The surface this nanobody covered was a patchwork: a short helix and several loops, with charged side chains scattered among tyrosines and valines. It belonged to our target, a protein (or perhaps one domain of it) from the extrachromosomal DNA RGI00923 of an uncultured bacterium. Every structure here was modeled, so take each change in binding as a forecast, not a measurement.

The target: MIFLYYLSHEIYVNTQNSILCDKIYYLNKIMNGVDLFYAIELPQKFGAEHPLGSVMGRAKYSEGFFFYQGCTVGGTVGKNAKIYYPVLGENVQMFANSSILGRCKVGDNVKIGAGALVKNEDIPSDSIVFGQSPNLIIKHIK

The starting nanobody: DVQLVESGGGLVQPGGSLRLSCAASESIDEFYSMAWYRQGPGEQRELVAVITPLDRLNYADSVKGRFTISRDNAKNMVYLLMSNLRPEDTAVYYCNRLGEEPWGQGTQVTVSS

This is the structural model for those sequences.
């Protein structure tokens, strides 16, 4: 999973051979059941546990990013058909089937609880999040 | 949607320097890899330099050590500092999101004695 993403990303940045990048990206989808597009930039230190069904879309990721199965990060269409993308701080963890969509500024050391949907909403640092936007339950963690 | 405007080109002598600028209408640097390309007379457009959202840099072999890509997110600007210019660097220079279209007008760089 991780090797195929980095291979496709490095080819993309160095050569722009989109045909080869597309093949590697598709191979990762077939073999590992993940959607890690080669044009996004994941940090050097990221991890995943059982990442089947996860989609990592365009966003700003930071070091220590970690995700489980069925997670989604991506943009939302806003005013005037503009697409808004998430900005993730350091050490963000996404638990099973959680989502971060659209205009979200997520702080450092945030845990997105299993099944949680964060959409167009900011999350303060040092938090654990449950529920679904706009009715999130946000609890401080040390 | 996003407008990208290149500037800073001109006529320089071999060994000279130029700084190209790329102004973006919005903060696309944060989420996209940005690139400089060039197209010489009768040539295909080629990738010159890349800067990623995490500030990783990549250069074509022909410009390594002579060109420097950088960005200023607060100003929505991407730059290409060109040093020790050679006649073969003569081209129209374009900036864009890496791998995307359409292209702007570009800025002409001419290196001639």
């Amino acid at each position: 999973m991780i090797f195929l993403y980095y291979l496709s990303h490095e080819i993309y940045v160095n050569t722009q051979n989109s045909i080869l990048c597309d093949k590697i990206y598709y191979l990762n989808k077939i073999m590992n059941g993940v959607d890690l597009f080669y044009a996004i930039e994941l940090p050097q230190k990221f991890g995943a546990e059982h990442p089947l069904g996860s989609v990592m879309g365009r966003a700003k990721y930071s070091e220590g990013f970690f995700f489980y199965q069925g997670c989604t990060v991506g943009g939302t269409v806003g005013k005037n058909a503009k697409i808004y993308y998430p900005v993730l701080g350091e050490n963000v963890q996404m638990f099973a089937n959680s989502s971060i969509l659209g205009r979200c500024k997520v702080g450092d050391n945030v845990k997105i609880g299993a099944g949680a949907l964060v959409k167009n909403e900011d999350i303060p640092s040092d938090s654990i999040v449950f529920g679904q936007s706009p009715n999130l339950i946000i609890k401080h963690i040390k | 949607d996003v407008q990208l405007v290149e500037s800073g080109g001109g006529l320089v002598q071999p060994g000279g320097s130029l700084r190209l600028s790329c102004a973006a209408s919005e903060s696309i640097d944060e989420f996209y890899s940005m690139a400089w390309y060039r197209q010489g007379p009768g040539e295909q457009r080629e990738l010159v330099a890349v800067i990623t959202p995490l500030d990783r840099l990549n250069y074509a072999d022909s410009v390594k050590g002579r060109f420097t890509i950088s960005r200023d997110n607060a100003k929505n600007m991407v730059y290409l500092l060109m040093s020790n210019l050679r006649p073969e660097d003569t081209a129209v220079y374009y900036c864009n999101r890496l791998g995307e279209e359409p292209w702007g007008q570009g800025t002409q760089v001419t290196v001639s004695s």

Numbering ran straight along each chain, with no antibody scheme. At the outset, the binder's CDR1 lay against target R58 and Y85, CDR2 gathered around target E41, and CDR3 met the helix at Y12 and V13. Each variant was made from, and compared with, the best design so far, which we'll call the parent.

## Variant 1

The binder was changed by Y32→D + R56→Y. What followed was a large impairment of predicted binding, with no reliable pose. In CDR1, Y32 had leaned on target R58 and hydrogen-bonded to Y85, while CDR2's R56 only grazed target H9, E10 and E41. Aspartate might seem a good partner for arginine, but it lacks tyrosine's ring and reach. Either swap could have contributed.

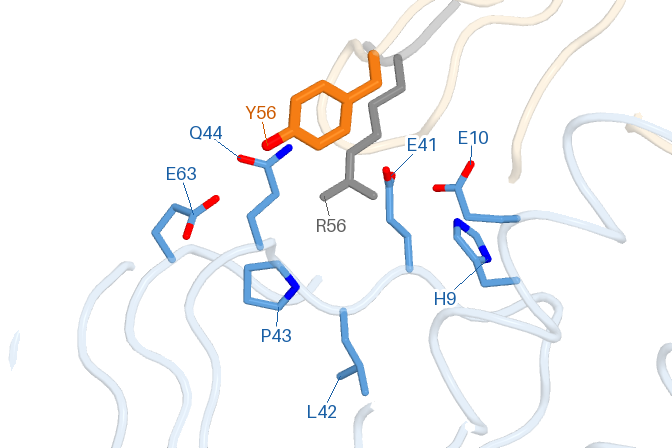
R56→Y near target H9, E10 and E41, with the old side chain gray, the new one orange and target residues blue. The close-ups each come from a single predicted structure, whose polar contacts are dashed; the text follows the consensus of the predictions, so the two can differ.

## Variant 2

According to the prediction, the R56→N + N58→V variant bound far worse than the parent. Its placement was uncertain, so we had only the old contacts to go on. These CDR2 swaps removed a positive charge near target E10 and E41, and the amide that had hydrogen-bonded to target N14.

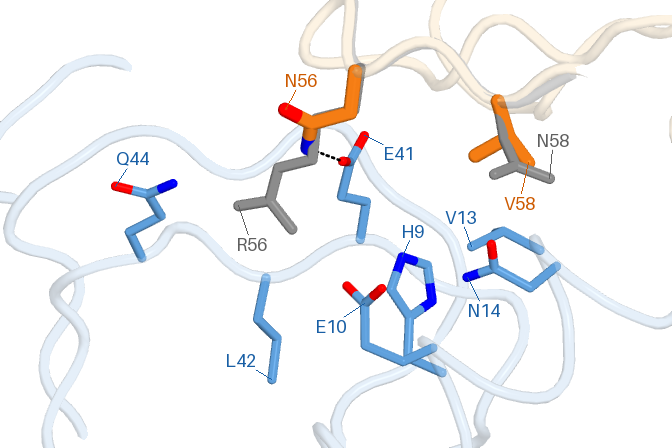
R56→N + N58→V beside target E10, V13, N14 and E41.

## Variant 3

After L54→P + R56→Y, the binder was expected to hold on far more loosely than the parent, and no dependable pose emerged. In CDR2, L54 had rested against target E41 and bonded to it through the backbone. Proline has no backbone NH and restricts a loop's shape, so it may have disrupted that arrangement, though it was never tried alone.

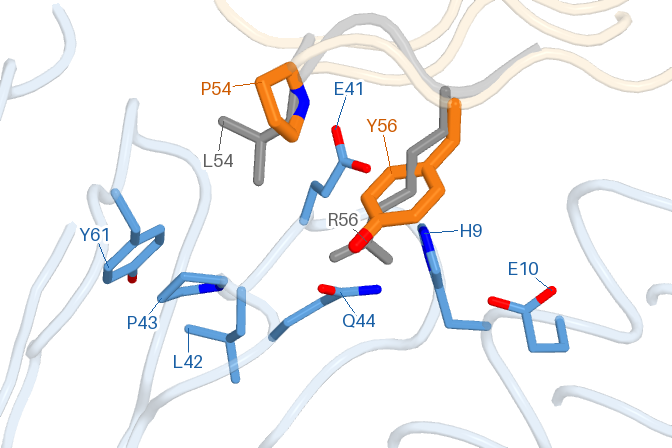
L54→P + R56→Y laid onto the parent's pose, near target E10, E41 and P43.

## Variant 4

The P53→N + L98→M variant lost a great deal of predicted affinity and could not be placed with confidence. CDR2's P53 had sat against target E41. CDR3's L98 had touched target Y12, V13 and Q16, with a backbone hydrogen bond to Y12. Both replacements were more flexible, which may have loosened the fit.

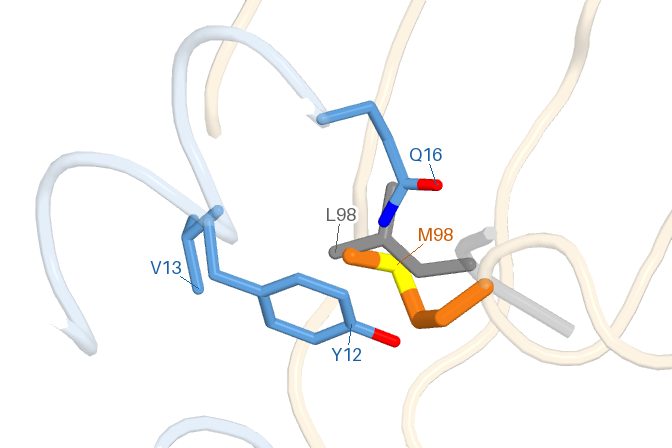
L98→M beside target Y12, V13 and Q16.

## Variant 5

R56→Y + N58→V probably impaired binding, by the model's estimate. Y56 merely brushed target E10, V13 and E41. The binder's V58 touched target V13 and N14 but gave up the hydrogen bond, and binder T52 lost contact with V13. Still, this fared better than variant 2, which differed only in having asparagine at 56. It also showed that Y56 could coexist with a defined pose, casting suspicion on its partner swaps in variants 1 and 3.

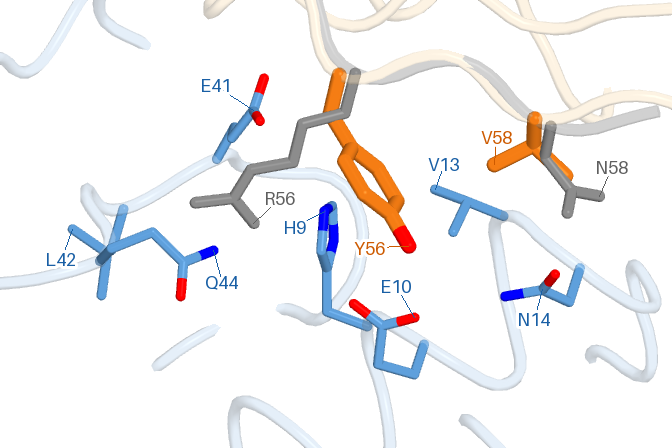
R56→Y + N58→V among target E10, V13, N14 and E41.

## Variant 6

The binder was changed by L54→Y + L98→Y. The computed result was a severe impairment, without a trustworthy pose. One leucine had lain against target E41, the other against the helix. Rigid, bulky rings may have fitted poorly at either site or both.

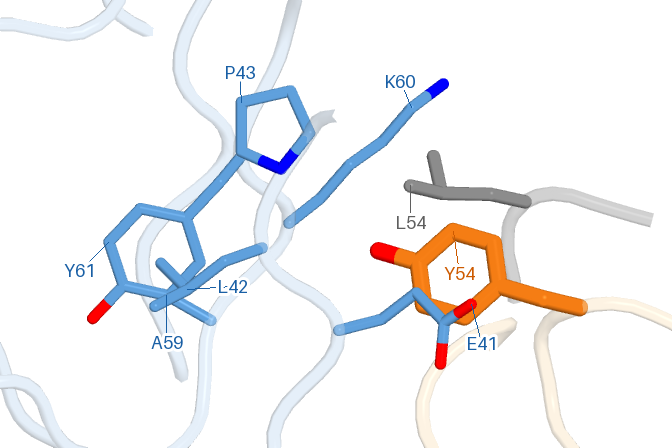
L54→Y near target E41, P43 and Y61.

## Variant 7

According to the prediction, the T52→Q + L54→Y variant bound much worse than the parent, and its position was unresolved. CDR2's T52 had touched target V13 and E41 and hydrogen-bonded to E41. Glutamine can bond too, but its longer side chain may have overshot. Tyrosine at 54, shared with variant 6, was equally suspect.

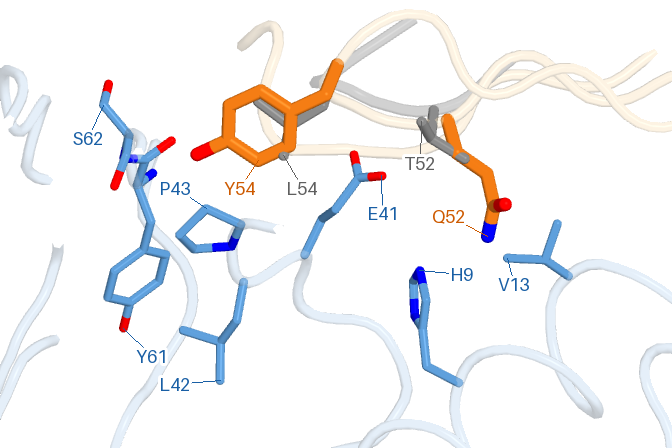
T52→Q + L54→Y laid onto the parent's pose, around target V13, E41 and P43.

## Variant 8

After I28→A + N58→L, the modeled binder held on more tightly than the parent, and both swaps were carried forward. Position 28 in CDR1 had no lasting target contact before or after. The binder's L58 traded the hydrogen bond to target N14 for nonpolar contact with V13, which binder T52 no longer touched. Leucine against valine was a plausible gain, but the swaps were not separated. V58 had also reached V13 in variant 5, so that contact alone did not guarantee improvement.

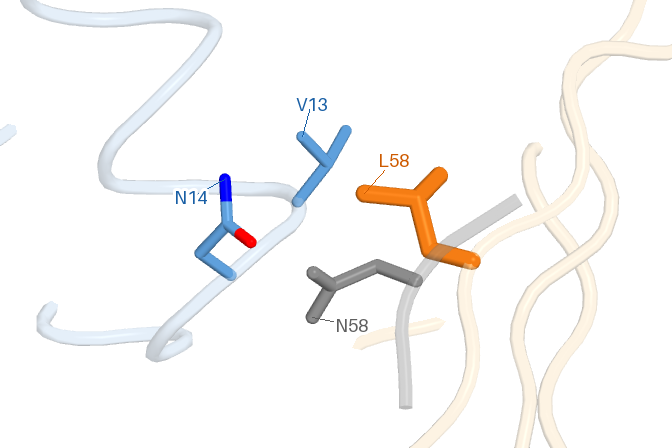
N58→L beside target V13 and N14.

## Variant 9

The F31→Y + L98→K variant gained predicted affinity and became the parent. In CDR1, Y31 kept its ring against target R58, A59, Y85 and V87, although this model lacked the earlier K60 contact and backbone bond to R58.

K98 let go of target Q16 but kept the backbone bond to Y12, stayed against Y12 and V13, and added hydrogen bonds to the backbone of Y12 and T15. Lysine offers a greasy stem and an amino tip suited to exposed carbonyls, which may explain its fit. Elsewhere, binder E26 formed a salt bridge with target K82, and framework residues R45 and L47 engaged target Q16 and T15, respectively. The credit belonged to the pair of swaps.

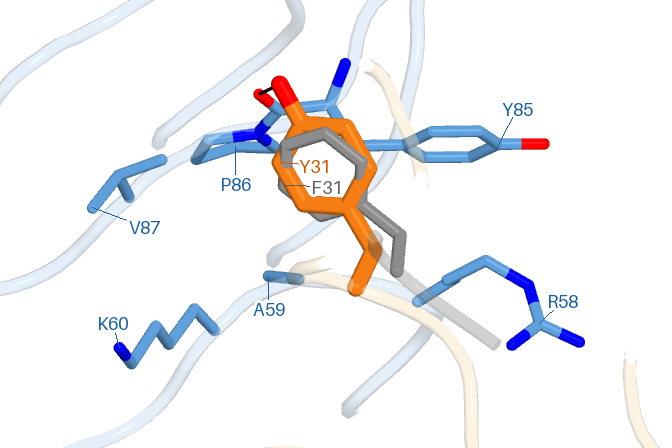
F31→Y among target R58, A59, K60, Y85 and V87.

## Variant 10

V50→L + P53→A probably weakened binding greatly, according to a prediction that settled on no clear pose. CDR2's V50 had only skimmed target V13, while P53 lay against target E41. Leucine may have crowded the loop, or alanine relaxed it. As in variant 4, losing the proline went with a steep decline, but never in isolation.

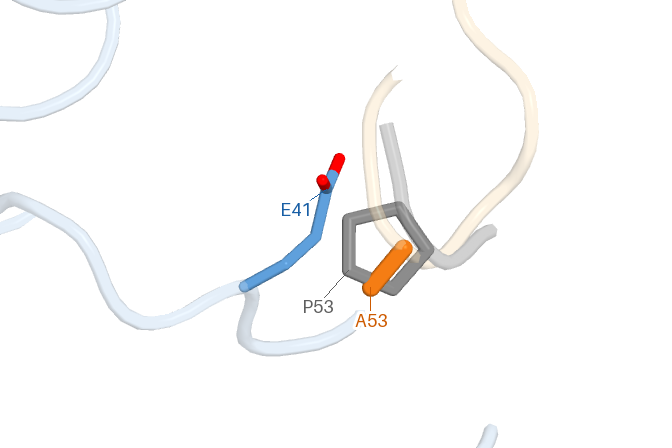
P53→A beside target E41.

## Variant 11

The binder was changed by L54→R. What followed was an enhancement of predicted binding, and the swap was kept. Like leucine, R54 lay against target E41 and P43 and made the backbone bond to E41. It also hydrogen-bonded to the backbone of target Y61 and formed a salt bridge with E63. Meanwhile, binder Y32 regained its bond to target Y85, and binder S33 met target Y12.

This swap stood alone, so it earned the credit. Arginine apparently preserved leucine's packing while delivering a positive charge to an acidic patch.

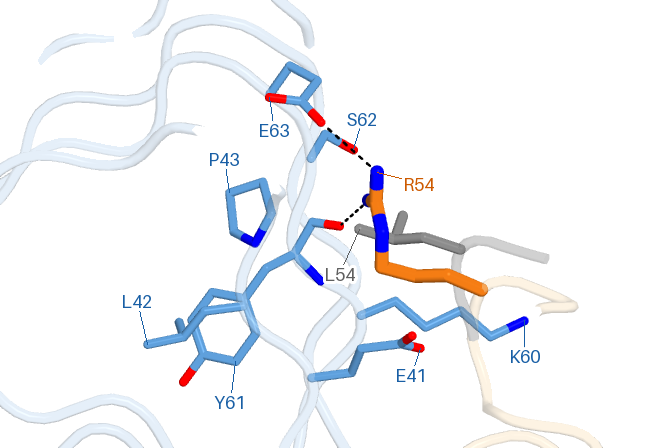
L54→R among target E41, P43, Y61 and E63.

## Variant 12

According to the prediction, the P53→H + R54→H variant bound far worse than the parent. H53 actually added hydrogen bonds to target E41, and H54 kept the bonds to target E41 and Y61. But the P43 contact and E63 salt bridge vanished, as might happen with a shorter, mostly neutral side chain. CDR1 suffered too: E30 and Y31 lost their contacts with target K60, and Y32 its bond to Y85. New hydrogen bonds evidently did not cover the losses.

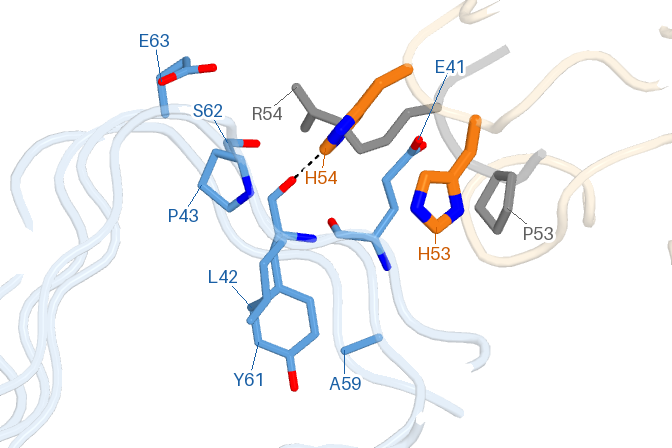
P53→H + R54→H near target E41, P43, Y61 and E63.

## Variant 13

After Y31→L + Y32→K, the binder's predicted grip was far looser than the parent's. L31 still touched target R58, A59, K60 and Y85, but lost V87 and the backbone bond to R58. K32 made no lasting contact, perhaps repelled by target R58. Binder E30 picked up a bond to target Y85, yet S33, R45 and L47 lost their contacts on and beside the helix. Removing both rings seemed to unsettle the wider interface.

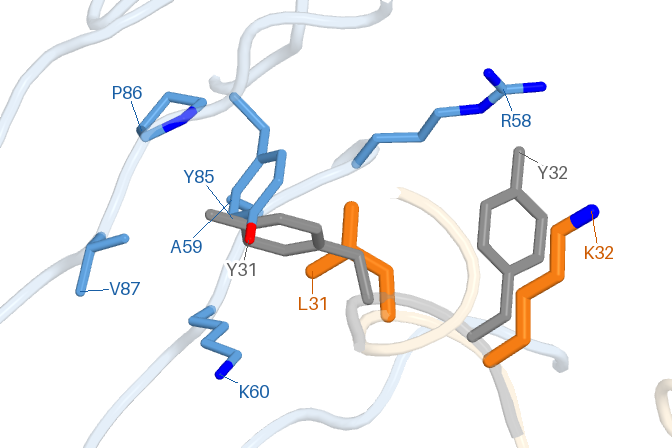
Y31→L + Y32→K beside target R58, Y85 and V87.

## Variant 14

The E26→D variant kept about the same predicted affinity, and the parent was retained. By now, CDR1's E26 only grazed target K82, and the shorter aspartate made no stable contact. The salt bridge seen in variant 9 was apparently dispensable.

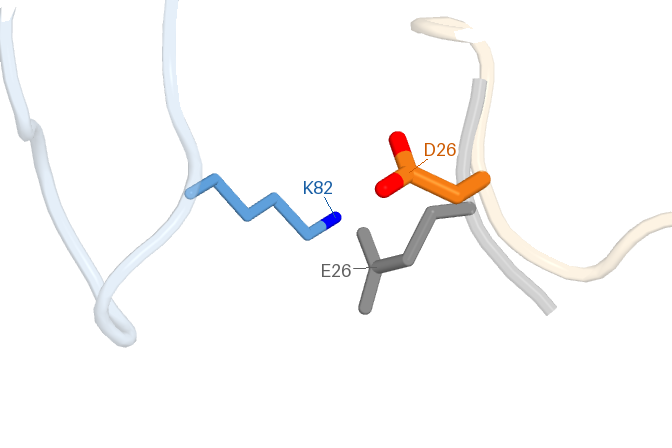
E26→D near target K82.

## Variant 15

A28→G + Y31→H probably impaired binding, in the model's assessment. Glycine gave up alanine's faint touch on target Y85 and may have made CDR1 floppier. H31 kept the backbone bond to target R58 and contact with R58 and Y85, but lost A59, K60 and V87. Binder E30 also lost its salt bridge to K60. The smaller, more polar ring seemed to fill this site less well.

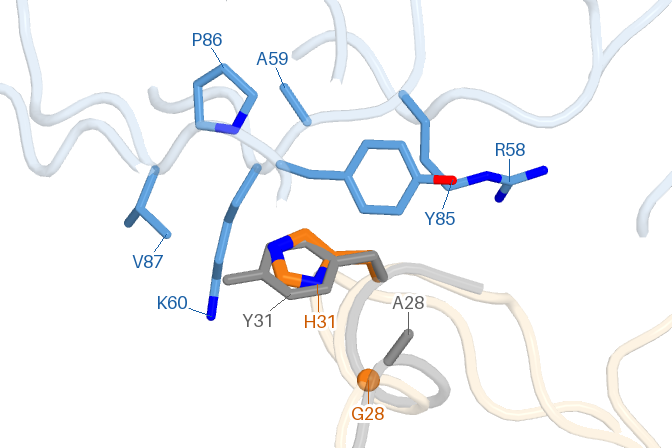
A28→G + Y31→H near target R58, K60, Y85 and V87.

## The final design and its lessons

The best design was variant 11, carrying I28→A + F31→Y + L54→R + N58→L + L98→K. It had a confidently modeled interface and far better predicted binding than the start.

The final nanobody: DVQLVESGGGLVQPGGSLRLSCAASESADEYYSMAWYRQGPGEQRELVAVITPRDRLLYADSVKGRFTISRDNAKNMVYLLMSNLRPEDTAVYYCNRKGEEPWGQGTQVTVSS

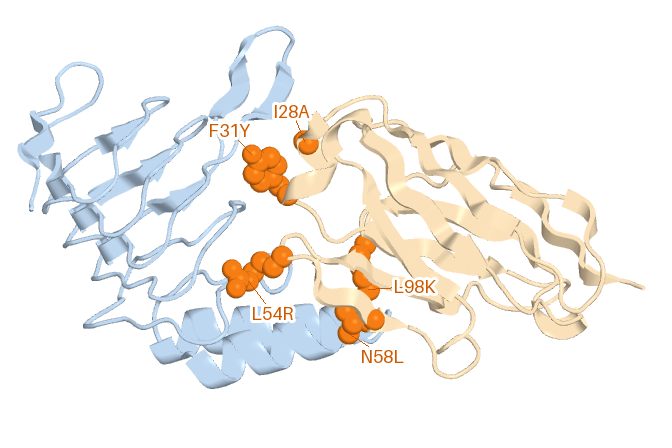
The whole final complex, with the target pale blue, the binder pale orange and side chains that differ from the start as orange spheres.

So what did this target want? In CDR1, the predictions favored a large aromatic ring at 31 and tyrosine at 32 against target R58 and Y85, with E30 paired with target K60. In CDR2, they favored keeping compact T52 and P53 against target E41, and offering positive charge to the acidic patch: R54 to E63, the best-isolated gain, and R56, which ended up salt-bridged to E10. At the helix, they favored leucine at 58 against target V13 and lysine at 98 reaching the backbone of Y12 and T15, with framework Y37, R45 and L47 supporting the neighboring loop.

The predictions argued against shrinking the CDR1 rings or replacing them with charges, giving up P53 or R56, and putting proline, tyrosine or histidine at 54. Those warnings came from paired swaps, so they marked risks without proving any single residue at fault.